A binder at this site has to cover a small hydrophobic patch while satisfying the polar groups around it: exposed backbone along strands and loops, serine and threonine hydroxyls, and charges of both signs. The target is a ubiquitin-like domain-containing protein from Percomorphaceae, possibly just one domain of it, and a 93-residue minibinder meets it with two helices and their adjoining loops.

Target sequence: MLIGSLFLSLFNLQGQKSTYDIRPNETVRNFKTKVQQREGVPADQQRLLYQSRQLEDGKLLSDYNIKALDTINMTGRLRGGFVLSLS

Starting binder: SEAEDIISGMRAALKDKPDPDNDDIIQALESKENPDIKRLARAFKRRSRRAKRRAKSKKELRRLERRVLKRALRDMERYAKNGGKLDPSMLSD

The two are predicted to dock like this:
């Protein structure tokens, strides 16, 4: 049975929330492309976390058991041993 | 279709969340290019704002906002069934 599309929210590096509709078989890479279109961050430089897990490009969003209106956080790269993120 | 994706997302929100934040869904719909979907989103937003003003408790707000989301879902379903054509009853309070 196919699970239909979901609304999913993203917090960017500035702590701003945006909501996307995603399809059930959407890859993380496709989602990063959608984020790039809205946020301007190149998909290959995006670090996206869901419940402390980093989303991997080769997996489906469904592999992470994401529920409707859950949030994903974009984080920055390490700087002096600290992760820069806003949520 | 775009409408079918939205319908699926609204249904999932009602199923997965006892207190969905309608503002999140409204923002997603307002970002769409289709002017009919934008009009439906504005009606949804007006009803959500009215629910927020009328609610006297957190419990009542949850109940009212769920009712508003269910109305938005029914309007989107009617829009899709009507061949992507708006009817004034979809936009009224």
């Amino acid at each position: 049975m196919l699970i239909g599309s979901l609304f999913l929210s993203l917090f960017n590096l500035q702590g701003q929330k945006s909501t996307y509709d995603i399809r059930p078989n959407e890859t993380v890479r496709n989602f990063k492309t959608k984020v790039q279109q809205r946020e301007g961050v190149p998909a290959d430089q995006q670090r996206l976390l869901y419940q402390s897990r980093q989303l991997e490009d080769g997996k489906l969003l469904s592999d992470y058991n994401i529920k409707a209106l859950d949030t994903i956080n974009m984080t920055g790269r390490l700087r002096g041993g600290f992760v820069l993120s806003l949520s | 279709s775009e409408a079918e994706d939205i319908i699926s997302g609204m249904r999932a929100a009602l199923k997965d969340k006892p207190d969905p934040d309608n503002d999140d869904i409204i923002q997603a719909l307002e970002s769409k290019e289709n002017p009919d979907i934008k009009r439906l989103a504005r009606a949804f937003k007006r009803r959500s704002r009215r629910a927020k003003r009328r609610a006297k408790s957190k419990k009542e707000l949850r109940r009212l906002e769920r009712r508003v989301l269910k109305r938005a879902l029914r309007d989107m379903e009617r829009y899709a069934k009507n061949g992507g054509k708006l009817d004034p009853s979809m936009l009224s309070d």

All structures and binding effects here are computed, and none has been tested experimentally. Each mutant is made from and compared with the baseline, the best design so far.

## A12→Q and K32→R

Binder A12, in helix 1, grazes target S5, L6 and A68, while loop residue K32 forms a salt bridge with target D21. Substituting both gives a large predicted loss. Q12 rests against target L6 and A68 and R32 keeps the bridge, but binder D5 loses its hydrogen bond to target S5, and binder L29 leaves target F7. The longer glutamine may displace the helix, though neither substitution is tested alone.

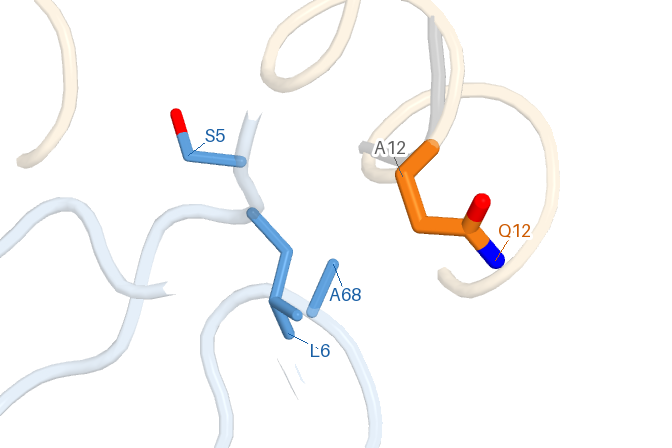
A12→Q beside target S5, L6 and A68, with the old side chain gray, the new one orange and target residues blue. These views use one predicted model apiece and draw its polar contacts as dashes; the text follows the consensus of the predictions, so the two can differ.

## I6→L and S8→D

In helix 1, I6 only brushes target F7, and S8 lies against target G4 and S5, hydrogen bonding to the latter's backbone. Predicted binding is stronger, and both substitutions enter the baseline. L6 packs against target F7 and D21, and binder M10 now reaches F7 as binder L29 slips away. D8 keeps the serine's neighbors without that hydrogen bond. Better coverage of the aromatic ring is a plausible cause, but the credit cannot be divided.

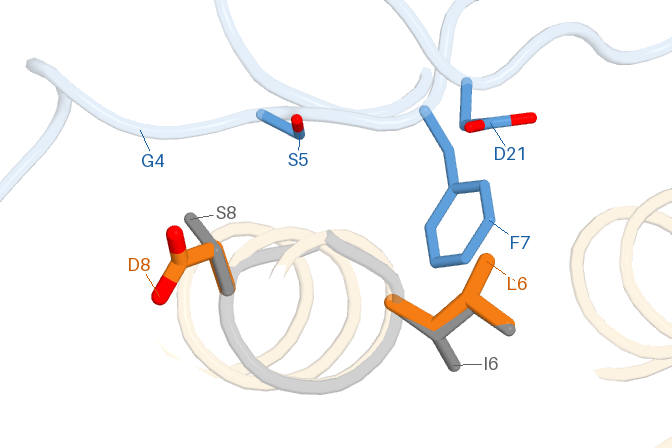
I6→L and S8→D with target G4, S5, F7 and D21.

## D5→Y

Binder D5, early in helix 1, hydrogen bonds to target S5 and pairs with target R23. Tyrosine leaves predicted binding about level and is not adopted. It spreads over target G4, S5, D21 and R23 and hydrogen bonds to that aspartate, while new backbone hydrogen bonds tie binder Y5 and G9 to S5. These additions may only repay the lost salt bridge.

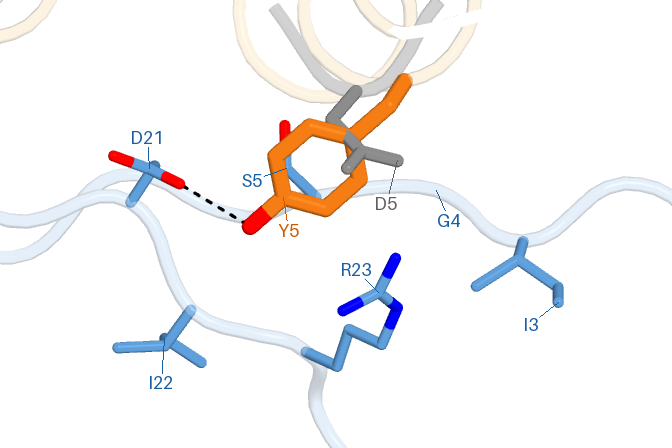
D5→Y among target G4, S5, D21 and R23.

## M10→L

M10 in helix 1 leans on target F7. The leucine mutant is inferior by the score, so methionine stays. L10 still touches the ring, and binder L29 regains it, so the contacts do not explain the loss. An unbranched, flexible chain may simply fit better.

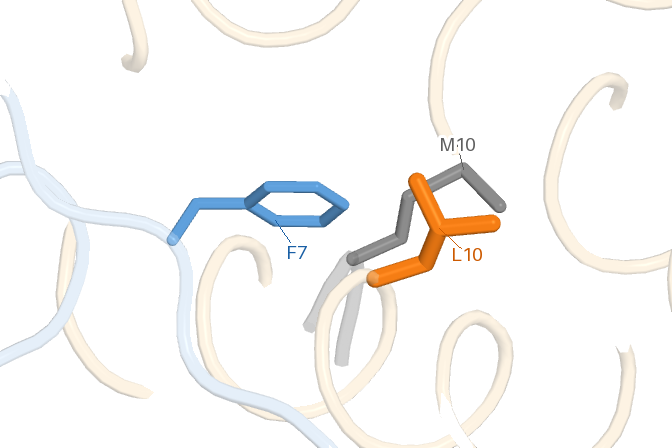
M10→L next to target F7.

## A13→V

Farther along helix 1, A13 sits against target L69. Valine brings a predicted loss and is dropped. It keeps that contact, but binder I25 loses its own with L69, suggesting that the extra methyl groups hold helix 2 away.

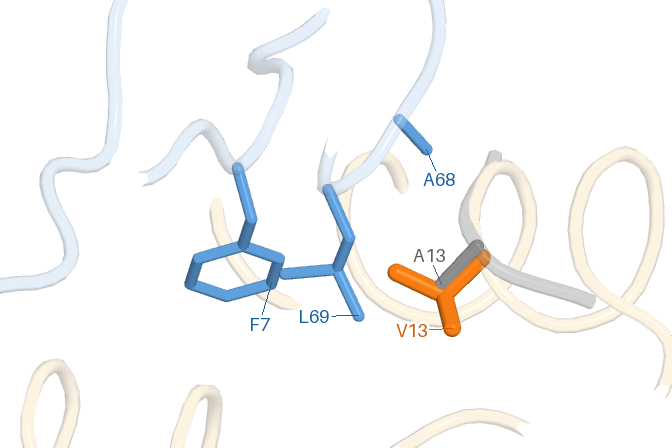
A13→V near target F7, A68 and L69.

## D24→S and S31→D

In helix 2, D24 forms a salt bridge with target K17 and meets target T19 through packing and a backbone hydrogen bond. Binder S31 scarcely reaches target R38. Predicted binding is far weaker, and the baseline stands. The mutant cannot be placed reliably on the target. Removing the salt bridge might contribute, but this pair cannot establish that.

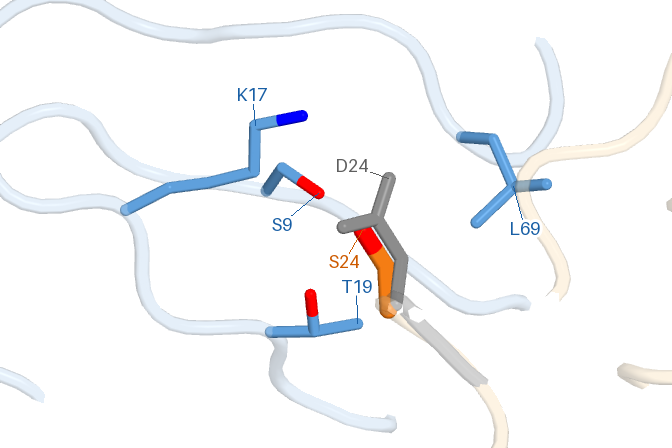
D24→S, overlaid on the baseline pose, with target S9, K17, T19 and L69.

## Q27→F and A28→V

Q27 in helix 2 hydrogen bonds to the backbone of target K17 and T19 and touches target S18, while binder A28 nestles against target F7 and T19. This mutant is far inferior by the score and is discarded. Its binding geometry is uncertain. Phenylalanine cannot replace the amide's hydrogen bonds, and valine may crowd a close approach, so either could be responsible.

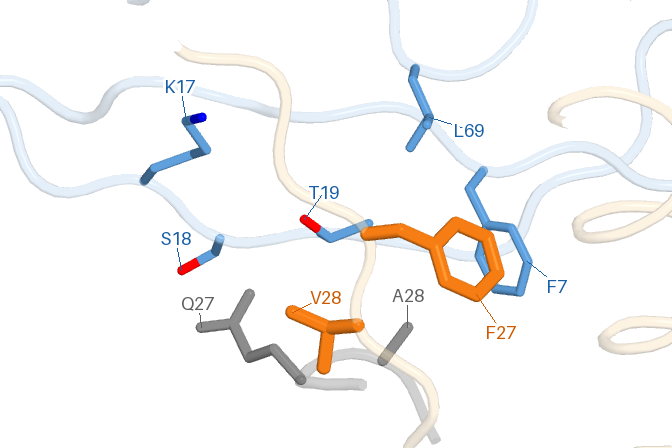
Q27→F and A28→V, overlaid on the baseline pose, near target F7, K17, S18 and T19.

## S31→D

Binder S31, at the fringe of target R38, now changes alone. Predicted binding is essentially unchanged, and the baseline keeps serine. D31 forms a salt bridge with R38 and binder Q27 shifts its packing from target S18 to T19, but binder D24 loses its backbone hydrogen bond to T19. The changes may cancel, especially as pairing charges means stripping water from them.

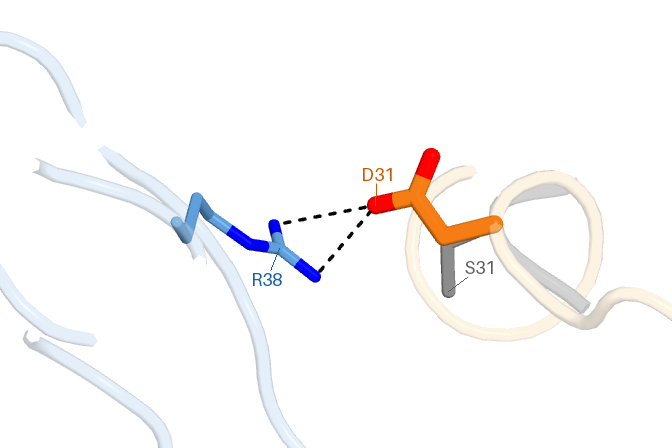
S31→D facing target R38.

## D5→Y and S31→D

This mutant replaces both binder D5, the partner of target S5 and R23, and binder S31, near target R38. The result is a predicted gain, and both substitutions are carried forward. Y5 again covers target G4, S5, D21 and R23 with its added hydrogen bonds, and D31 pairs with R38. Binder D21 also gains a salt bridge to target K17. Since neither substitution helps appreciably alone, securing both helices together may be what steadies the interface.

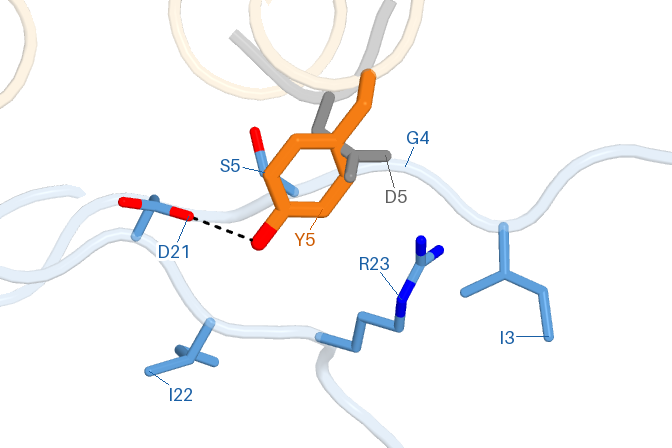
D5→Y in the double mutant, with target G4, S5, D21 and R23.

## D24→G and A28→N

Binder D24 pairs with target K17 and touches target T19, and binder A28 contacts target F7 and T19. A large predicted loss follows, leaving the baseline in place. With no dependable model of the complex, the cause is open: glycine may loosen helix 2, and asparagine puts a larger, polar group beside an aromatic ring.

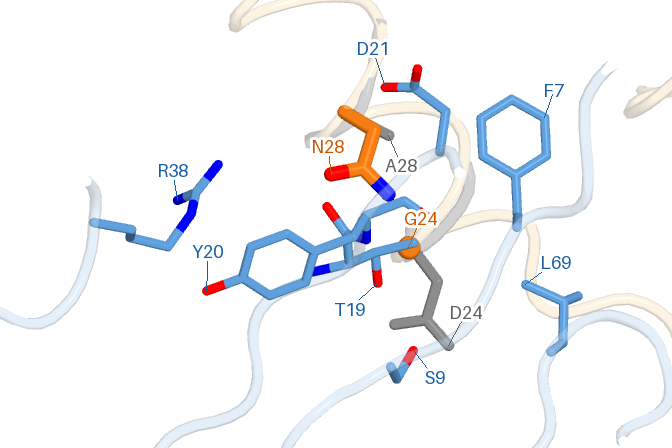
D24→G and A28→N, overlaid on the baseline pose, near target F7, S9, T19 and L69.

## K17→R and L29→A

The binder's loop residue K17 lies across target L69 and forms a salt bridge with target D70, while L29 in helix 2 just skims target F7. Predicted binding is much weaker, and neither substitution is kept. No trustworthy pose emerges. Arginine preserves the charge but changes its shape and reach, and alanine may remove packing that supports the binder's fold.

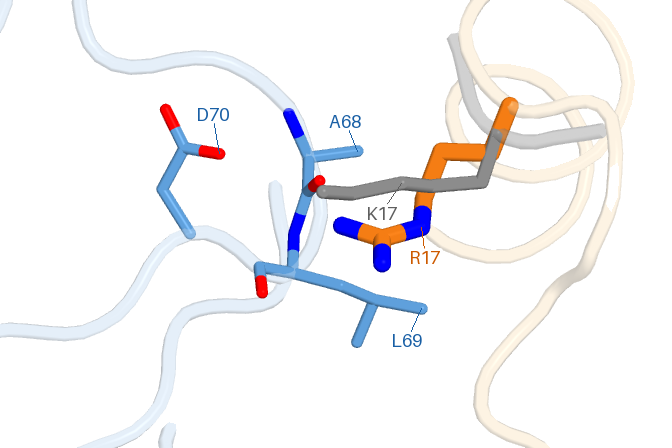
K17→R, overlaid on the baseline pose, beside target A68, L69 and D70.

## A12→I and P20→L

Both binder residues make only glancing contact, A12 with target L6 and A68, and loop residue P20 with target L69. By the score, the mutant is far inferior and is set aside. Its placement is unreliable. Bulk at position 12 may be unwelcome, which would also fit the glutamine mutant, or the loop may need proline's rigidity.

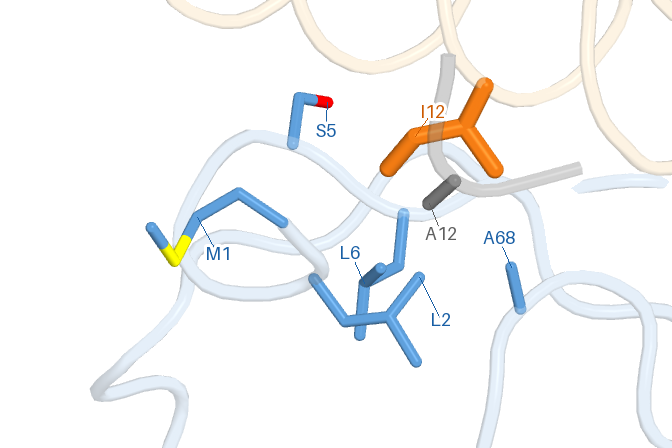
A12→I near target S5, L6 and A68.

## D24→S

Binder D24, still touching target K17 and T19 and paired with the lysine, is now the only residue changed. Serine is superior by the score and joins the baseline. It gives up the salt bridge but touches and hydrogen bonds to target T19, while binder K17 gains a hydrogen bond to the backbone of target A68.

A small hydroxyl probably suits the threonine, and binder D21 already supplies a countercharge for target K17. The earlier D24→S and S31→D mutant differs from this one only in lacking Y5, so the predicted value of that pair depends on a residue in the other helix.

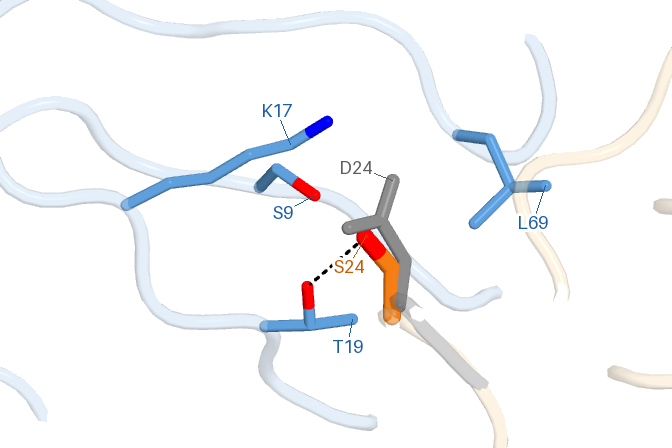
D24→S with target S9, K17, T19 and L69.

## D16→F

At the end of helix 1, D16 contacts target K67 and A68 and hydrogen bonds to the alanine's backbone. Phenylalanine causes a large predicted loss, so aspartate remains. The ring finds no stable partner, binder A13 leaves target L69, and binder Y5 loses its backbone-to-backbone bond with target S5. The polar contact appears to help seat the whole helix.

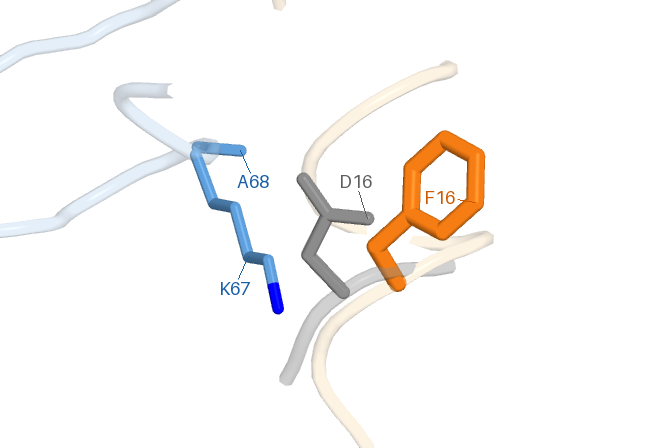
D16→F beside target K67 and A68.

## L6→Q and P20→M

Binder L6 packs against target F7 and D21, and binder P20 lightly touches target L69. Predicted binding becomes far weaker, and the baseline holds. The complex is too uncertain for contacts to be read. Glutamine is probably a poor cover for F7, although this mutant also removes the loop proline, as did another with a large predicted loss.

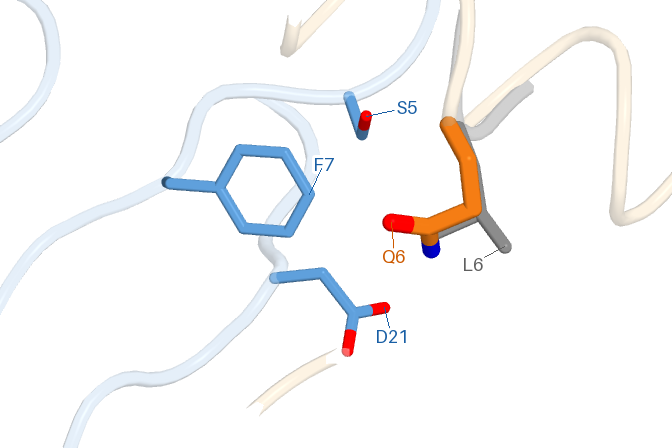
L6→Q, overlaid on the baseline pose, with target S5, F7 and D21.

## G9→F and D31→E

G9 in helix 1 hydrogen bonds through its backbone to target S5, and binder D31 pairs with target R38. The substitutions produce a large predicted loss and are not retained. No convincing bound arrangement is found. A ring where the backbones meet seems likelier to disrupt the interface than a longer acid, but the two effects are not separated.

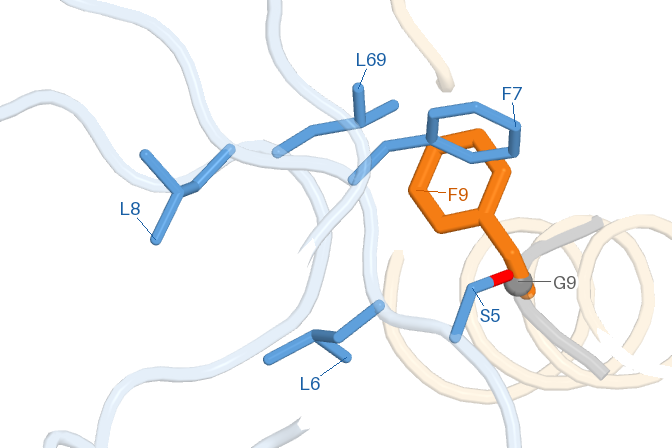
G9→F, overlaid on the baseline pose, among target S5, L6, F7, L8 and L69.

## What the target asks of a binder

The best design carries D5→Y, I6→L, S8→D, D24→S and S31→D. Its predicted binding is far stronger than the starting binder's, and its interface is modeled with confidence.

Final sequence: SEAEYLIDGMRAALKDKPDPDNDSIIQALEDKENPDIKRLARAFKRRSRRAKRRAKSKKELRRLERRVLKRALRDMERYAKNGGKLDPSMLSD

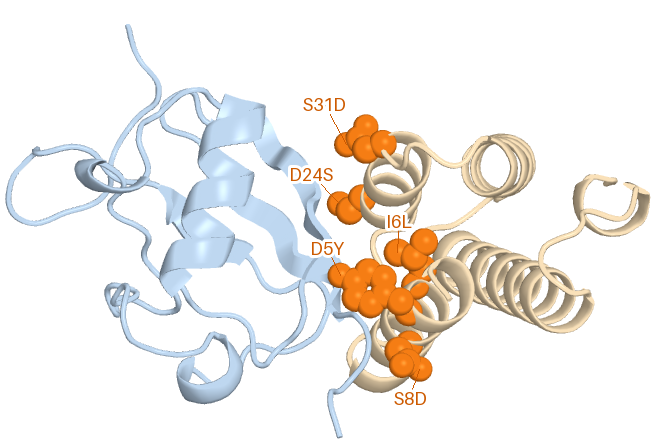
The final complex, with the target pale blue, the binder pale orange and side chains that differ from the start as orange spheres.

The predictions favor a closely fitted nonpolar center, with binder L6, M10, I25 and A28 around target F7, and binder A13 and I25 against target L69. Helix 1 hugs target G4 and S5 through Y5, D8 and a glycine at position 9.

Around that center, they favor matched polar partners. Binder D16 and K17 hold the target loop from K67 to D70, while the hydroxyl of binder S24 and the amide of binder Q27 engage target T19. Binder D21, D31 and K32 pair with target K17, R38 and D21, respectively. Such contacts are best judged in combination, since Y5 and D31 give a predicted gain together that neither gives alone.

The predictions argue directly against leucine at binder position 10, valine at 13 and phenylalanine at 16. More tentatively, because the evidence comes from paired substitutions, they favor keeping positions 9, 12 and 28 small, position 6 nonpolar, position 27 able to hydrogen bond, and proline at 20.